# A minibinder for an ArsR family transcriptional regulator

Our target is a transcriptional regulator of the ArsR family.

Target sequence: MTTTRARPALPLTDLAACCSPPPGRVLDPAEADRLAGVLKALAEPNRLRLVSMIAANAVGGATCVCDLIEPLGLSQPTVSHHLKVLTDAGLLTREQRGKWAYFSLIPGALAAVAAAITPAGVPE

Starting minibinder: GPEAEEMQYKQNKFDNYVFNIDDLSPEEGAEMKALLEELKPYMDEETVQLFRDLLAEYDAYVAAEAAA

The predicted pose of the binder on its target:
């Protein structure tokens, strides 16, 4: 029997469903907690840089953690922690390929965040 | 060299355990903790504290599962 921890309740695809409602609907407490959690994961300069670097490589496929360390000037454990925060928030997938882990953006995840913070019917 | 390669192996193994922390066997959990002790000298204090807090949450979860 393996030891397990509680996992995050919902992926970001549920965030898009919950937070792109008809005009006039407001977030309930659970929806607000989920959105706040994702925004907190993004609210860090190094994590924003990681998302940007991985996104820039999206056509080329997954990005090796080994390519993310030197540009940030951080230790590998620190970079790995930031990647875990982003992955747990539902923004990245992780795949172990032999010795190294590779990361990709989850399709539609950033669009869902953008939609969640852009209320319907608000004039530009 | 061989020492640098060994430390890289340990770092990658620690990272993999941390990413799979919800699915670790008891043996893997113990190894994760041992690896943190070996890697601490190469981390700044903020990073060490971050992993101490993570492992404390892990221990609490394991203890709660054992009591259930």
């Amino acid at each position: 029997m393996t030891t397990t921890r509680a996992r995050p309740a919902l992926p970001l695809t549920d965030l898009a469903a919950c937070c792109s409602p008809p005009p006039g609907r407001v977030l309930d407490p659970a929806e607000a907690d989920r959105l706040a959690g994702v925004l907190k994961a993004l609210a860090e300069p190094n994590r924003l840089r990681l998302v940007s670097m991985i996104a820039a490589n999206a056509v080329g496929g997954a990005t090796c953690v080994c390519d993310l360390i030197e540009p940030l000037g951080l230790s590998q454990p620190t970079v790995s922690h930031h990647l875990k925060v982003l992955t747990d928030a539902g923004l990245l997938t992780r795949e172990q390929r032999g010795k190294w882990a590779y990361f990709s953006l989850i399709p539609g995840a950033l669009a869902a965040v953008a939609a969640a913070i852009t209320p319907a019917g608000v004039p530009e | 060299g061989p020492e640098a390669e060994e430390m890289q192996y340990k770092q990658n193994k620690f990272d993999n355990y941390v990413f799979n922390i919800d699915d670790l066997s008891p043996e893997e959990g113990a190894e994760m903790k041992a690896l943190l002790e070996e890697l601490k000298p190469y981390m700044d204090e903020e990073t060490v504290q971050l992993f101490r807090d993570l492992l404390a949450e892990y221990d609490a979860y394991v203890a709660a599962e054992a009591a259930a």

Every structure and binding outcome here is a computed prediction, and none is measured in an experiment.

## Helix 1 and the far end of helix 3

We begin on the binder's first helix, where Gln8→Tyr is predicted to weaken binding. Our comparison is always with the reference, the best design so far, which for now is the starting sequence. There, Gln8 hydrogen-bonds to the target's Gln76 and rests against its Trp100. With tyrosine, the binder has no reliable placement on the target, so we keep glutamine.

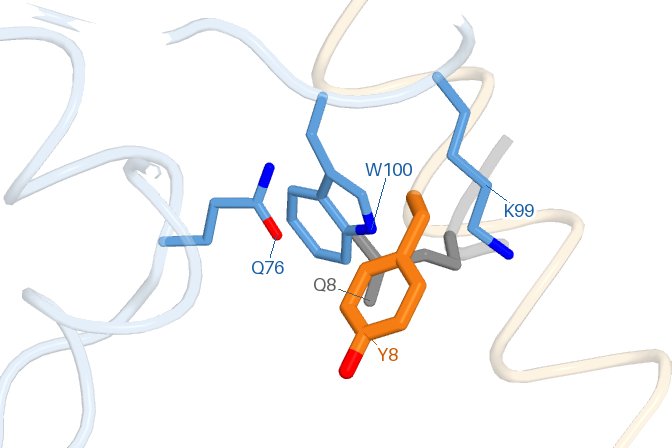
Gln8→Tyr, with the old side chain in gray, the new one in orange, and the target's Gln76, Lys99 and Trp100 in blue. In every panel, a dashed line is a polar contact in that particular model; a bond that most other predictions lack is treated as absent in the text.

For predicted binding, Gln8→Phe is detrimental too. Phenylalanine's side chain cannot hydrogen-bond to the target's Gln76, and again the complex is uncertain. Since the ring fares poorly with or without a hydroxyl, we can infer that this spot suits a slimmer, flexible amide.

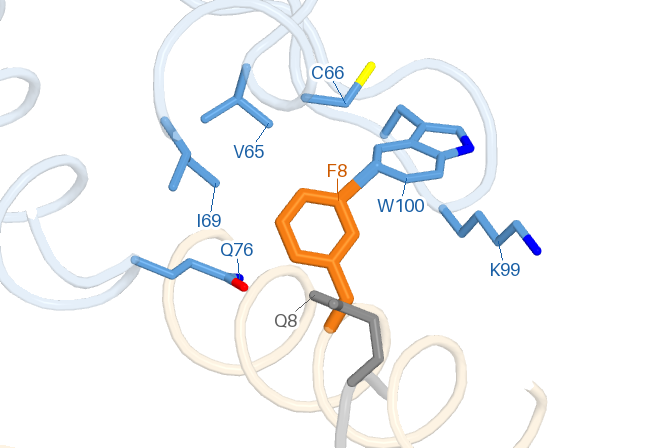
Gln8→Phe, with target residues including Gln76, Lys99 and Trp100.

Now take Glu65→Asn, near the end of the binder's helix 3. Against the reference, its predicted binding is equivalent. The glutamate has no lasting contact with the target, and the asparagine only grazes the target's Met1. Little changes at the interface, and we leave the mutation behind.

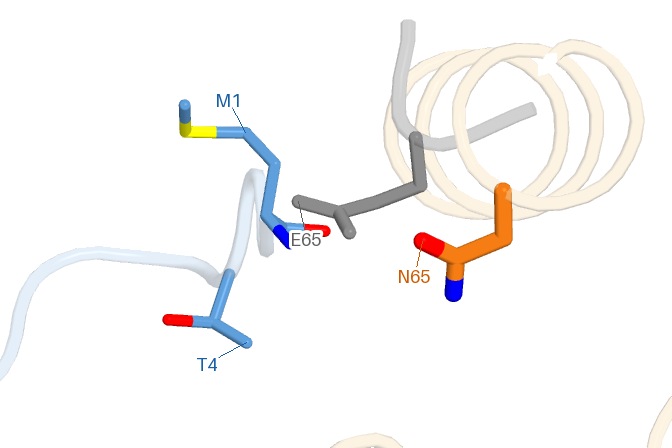
Glu65→Asn, shown with the target's Met1 and Thr4.

Back on helix 1, Asn16→Asp has essentially no effect on predicted binding. A hydrogen bond to the target's Arg94 becomes a salt bridge, which you might expect to help. But a charged group also costs more to pull out of water, and perhaps the effects cancel. The binder keeps Asn16.

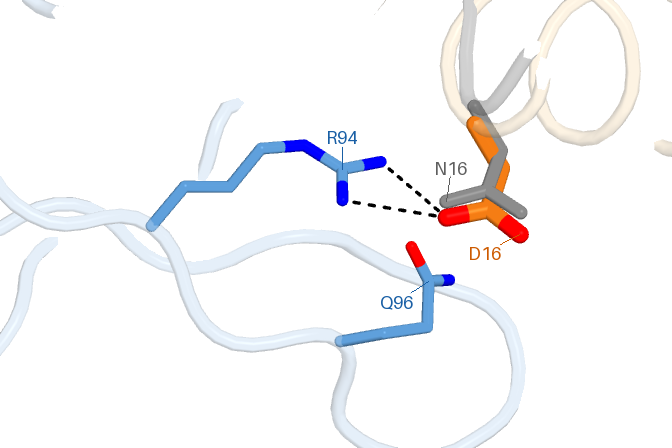
Asn16→Asp beside the target's Arg94 and Gln96.

For binding to the target, Asn12→Tyr is predicted to be detrimental. From helix 1, the binder's Asn12 hydrogen-bonds to the target's Gln76 and to the backbone of its Lys99. The tyrosine variant gives us no dependable structure to inspect, but a long, rigid ring probably cannot reproduce the short amide's geometry. Asparagine stays.

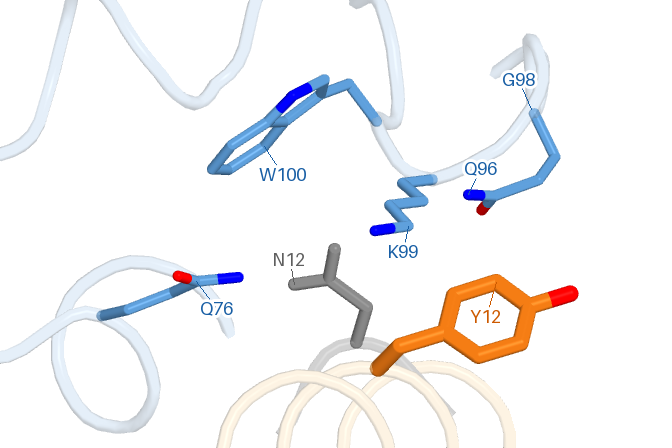
Asn12→Tyr, with the target's Gln76, Gln96, Gly98, Lys99 and Trp100.

Set Tyr61→His, on helix 3, against the reference, and the computed binding is about equal. The tyrosine only brushes the target's Arg5, whereas histidine lies against it and forms a hydrogen bond. So an added contact need not bring an advantage, and we stay with tyrosine.

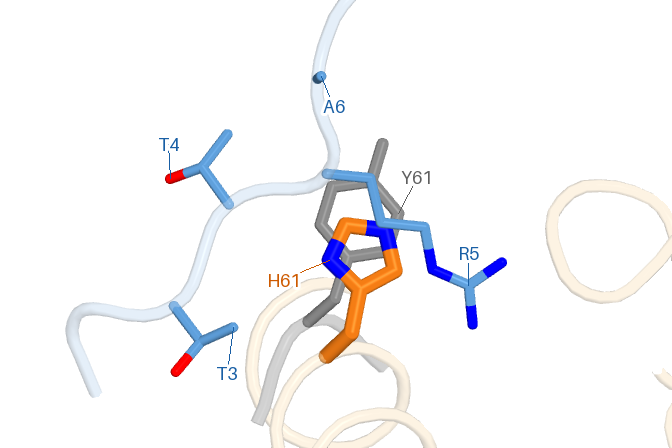
Tyr61→His alongside the target's Thr3, Thr4, Arg5 and Ala6.

## Positions along helices 1 and 2

Phe19→Glu, on helix 1, greatly weakens predicted binding. Consider what surrounds the binder's phenylalanine: the target's Leu83, Lys84, Arg94 and Phe103. Lysine and arginine have charged tips, but their long hydrocarbon stems can join leucine and phenylalanine in cradling a ring. Glutamate yields no trustworthy complex, which suggests that nearby positive charge cannot make up for lost nonpolar packing. We keep Phe19.

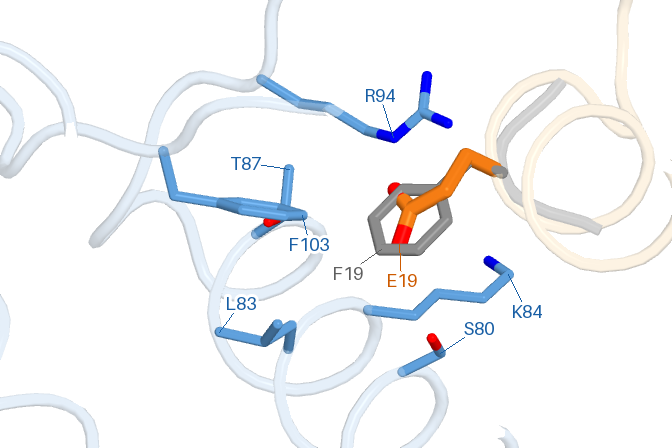
Phe19→Glu laid onto the reference's pose, among the target's Ser80, Leu83, Lys84, Thr87, Arg94 and Phe103.

Over on helix 2, Tyr42→Met is beneficial for predicted binding. The tyrosine makes no consistent contact with the target, and methionine makes only a glancing one, with the target's Ser75. That hardly explains the gain, although a flexible side chain might let the helix settle more comfortably. We carry Met42 forward in the new reference.

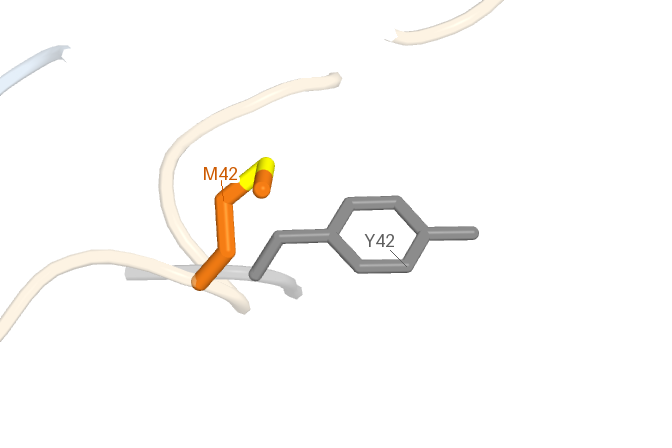
Tyr42→Met, with no target residue near enough to be drawn.

Compared with this reference, Phe19→Val gives weaker predicted binding. The binder's ring now reaches the target's Thr87 as well as Leu83, Lys84, Arg94 and Phe103, while valine retains only Arg94. Elsewhere, the binder's Phe14 comes to rest on the target's Pro77, evidently without compensating. Being nonpolar seems insufficient at position 19 if the side chain cannot span the patch, so phenylalanine stays.

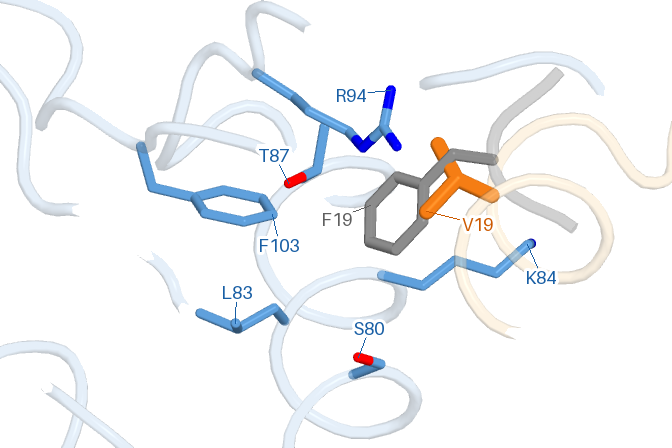
Phe19→Val, with the target's Ser80, Leu83, Lys84, Thr87, Arg94 and Phe103.

Earlier in helix 1, Gln8→Trp sharply weakens modelled binding. We give up the glutamine that bonds to the target's Gln76 and leans on its Trp100, and no convincing arrangement takes its place. Tyrosine, phenylalanine and tryptophan all point the same way: a neighboring tryptophan on the target does not mean there is room for another ring. The reference stands.

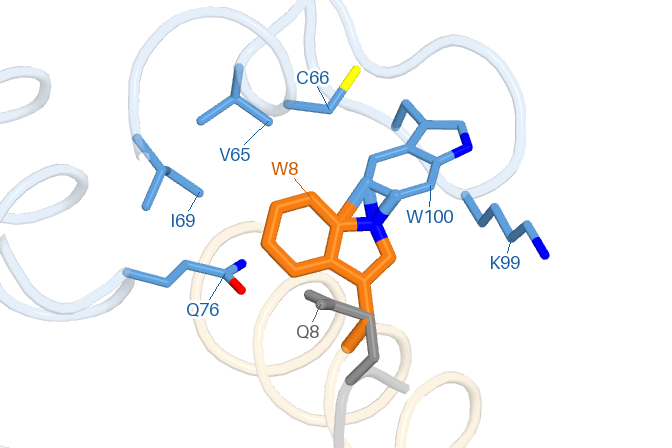
Gln8→Trp, with the target's Val65, Cys66, Ile69, Gln76, Lys99 and Trp100.

One helical turn along, Gln11→Phe is detrimental to predicted binding. The glutamine lies against the target's Gln76 and Pro77, but phenylalanine keeps only Pro77, and the binder shifts. Its Phe19 trades the target's Thr87 for Ser80, its Thr47 meets the target's Pro77, and its Asp22 loses a salt bridge to the target's Arg5. The ring appears to disturb the fit well beyond its own neighborhood, and we retain Gln11.

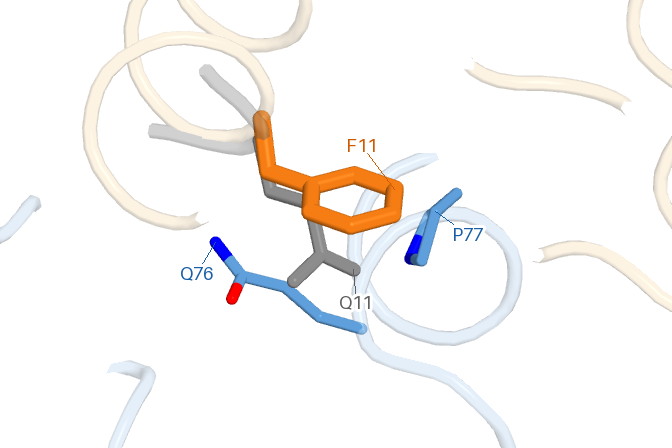
Gln11→Phe next to the target's Gln76 and Pro77.

## Helix 3 and the patch around the target's Phe103

Next comes Tyr58→Ala, on helix 3, and against the reference its predicted binding is stronger. The tyrosine only skims the target's Arg5, and alanine has no regular partner at all. Meanwhile, the binder's Phe14 gains contact with the target's Pro77, and its Asp22 loses the salt bridge to Arg5. Removing bulk may let the binder sit better, though the contacts do not settle the reason. Ala58 joins Met42 in the reference.

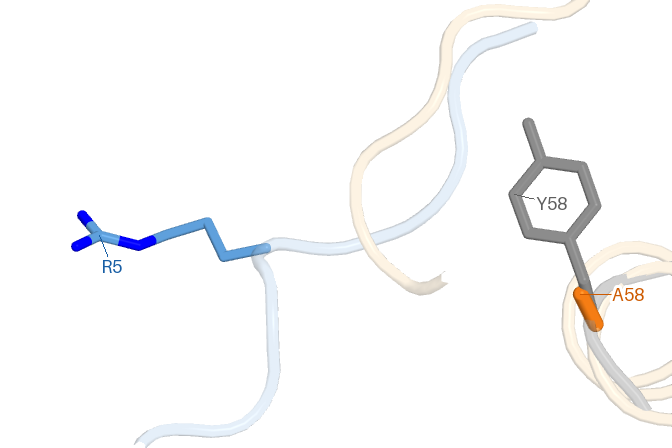
Tyr58→Ala, shown with the target's Arg5.

Phe19→Leu is predicted to weaken binding by a wide margin. On paper this is a conservative mutation, yet without the ring against the target's Leu83, Lys84, Thr87, Arg94 and Phe103, the binder's position becomes uncertain. Taken with glutamate and valine, leucine suggests that this patch needs the breadth and flat shape of phenylalanine, which we keep.

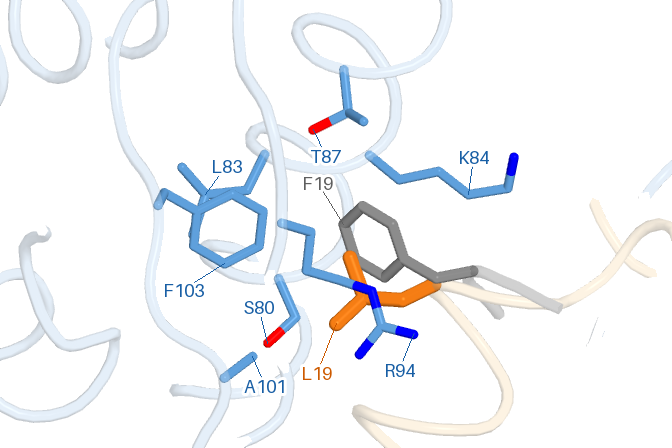
Phe19→Leu among target residues including Leu83, Lys84, Thr87, Arg94 and Phe103.

For predicted binding, Leu50→Asn on helix 3 is strongly beneficial. Leucine simply rests against the target's His81, while asparagine keeps that contact and adds a hydrogen bond. Histidine's ring has polar nitrogens, so an amide plausibly satisfies it in a way that a hydrocarbon cannot.

There are changes further off as well. The binder's Thr47 now touches that same histidine, and its Asp22 settles against the target's Arg7, while its Asp15 loses packing with the target's Ser80. We take Asn50 into the reference, alongside Met42 and Ala58.

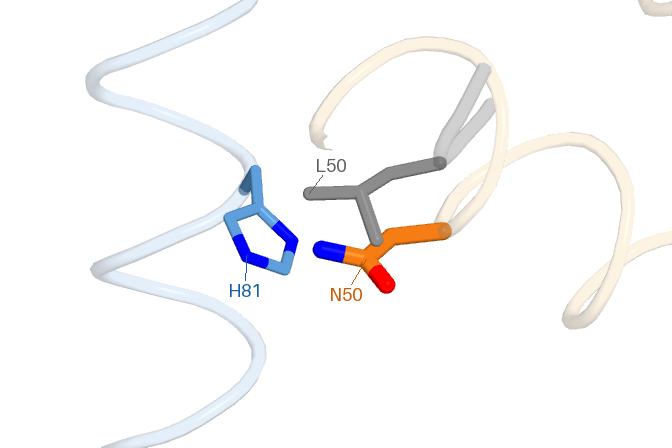
Leu50→Asn beside the target's His81.

## Around the target's Gln76, and the binder's C-terminal end

Measured only by prediction against that reference, Gln11→His is weaker. Histidine keeps the glutamine's contact with the target's Gln76 and also reaches Pro77, and the binder's Asp22 regains its salt bridge to the target's Arg5. But the binder's Phe14, Asp22 and Met42 lose their packing against the target's Pro77, Arg7 and Ser75, respectively. As with phenylalanine, a ring here seems to come at a cost elsewhere, so Gln11 remains.

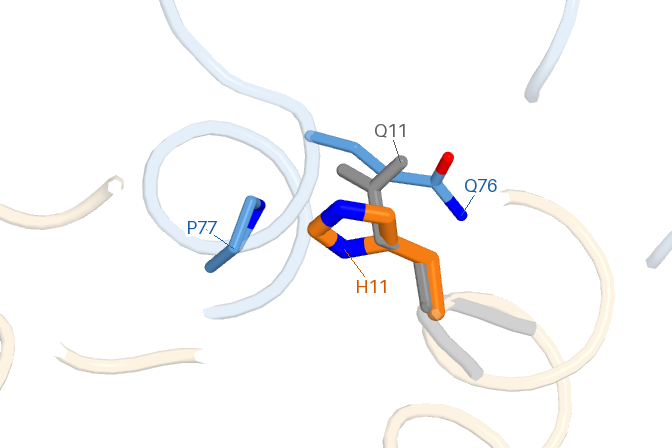
Gln11→His, with the target's Gln76 and Pro77.

Glu65→Asn, tried now in the current reference, again has no appreciable effect on predicted binding. Neither side chain holds on to the target. The binder's Asp22 stops packing against the target's Arg7, with no evident penalty, and the reference is unchanged.

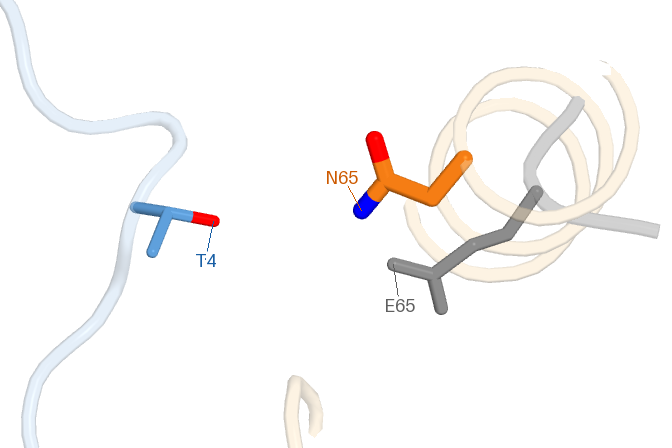
Glu65→Asn, shown with the target's Thr4.

For modelled binding, Asn12→Arg is detrimental. The asparagine's hydrogen bonds to the target's Gln76 and Lys99 backbone disappear. Arginine does lie against Lys99, but that brings positive charges close together. The binder's Gln8 also loses its bond to Gln76, and its Asp22 loses both packing and a salt bridge with the target's Arg7. Repulsion may contribute, but what arginine and tyrosine share is that each replaces a small, well-placed amide with something much larger. We keep Asn12.

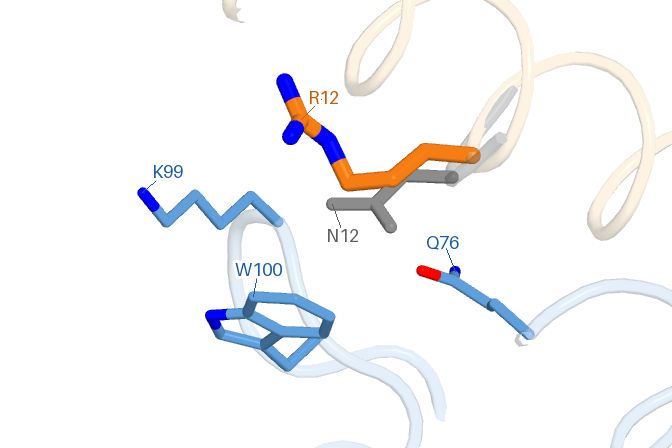
Asn12→Arg near the target's Gln76, Lys99 and Trp100.

On helix 3, Glu65→Gln is equivalent to the reference in predicted binding. Neither the acid nor the amide engages the target steadily. The binder's Asp22 loses its packing and salt bridge with the target's Arg7, which suggests that this pairing is not essential. We do not carry the mutation forward.

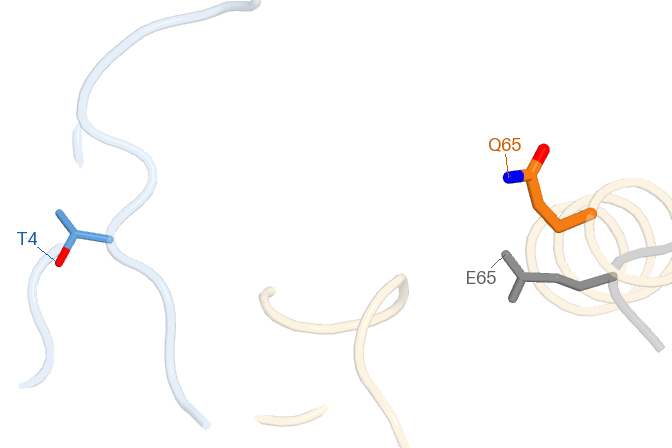
Glu65→Gln, shown with the target's Thr4.

## The interface as a whole

The best design in this series combines Tyr42→Met, Leu50→Asn and Tyr58→Ala. Its predicted binding is far better than that of the starting design, and its interface is modelled with confidence.

Final minibinder: GPEAEEMQYKQNKFDNYVFNIDDLSPEEGAEMKALLEELKPMMDEETVQNFRDLLAEADAYVAAEAAA

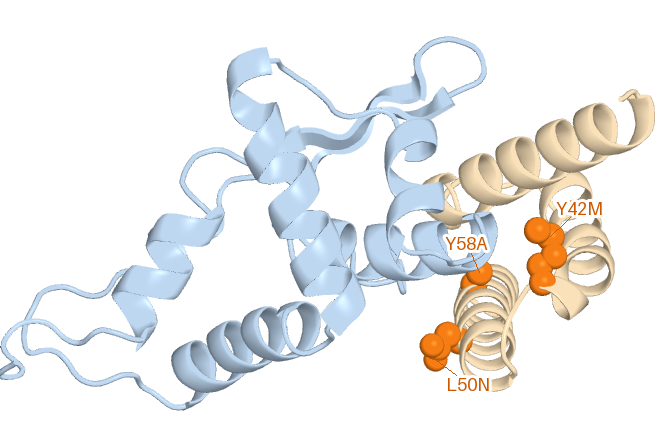
The whole final complex, with the target in pale blue, the binder in pale orange, and the side chains that differ from the start as orange spheres.

So what does this target want from a binder? On helix 1, the predictions favor modestly sized polar side chains around the target's Gln76. The binder's Gln8, Asn12 and Asp15 hydrogen-bond to it, and Gln11 lies alongside. Further along, they favor phenylalanine at position 19, spread across the target's Leu83, Lys84, Thr87, Arg94 and Phe103.

On helix 3, they favor asparagine at position 50, as a hydrogen-bonding partner for the target's His81, and a small alanine over tyrosine at 58. On helix 2, they favor methionine at 42, which in the final model nestles against the target's Ser75 and Pro77 and has a backbone hydrogen bond with Ser75. The mutations tried at binder positions 16, 61 and 65 make little difference, and contacts such as that of Asp15 are never tested by mutation.

The predictions argue against rings at binder positions 8 and 11, large side chains at 12, and smaller or charged replacements for Phe19. They favor a binder that offers compact hydrogen-bonding groups to the target's Gln76 and His81, and a broad aromatic ring to the patch beside its Phe103.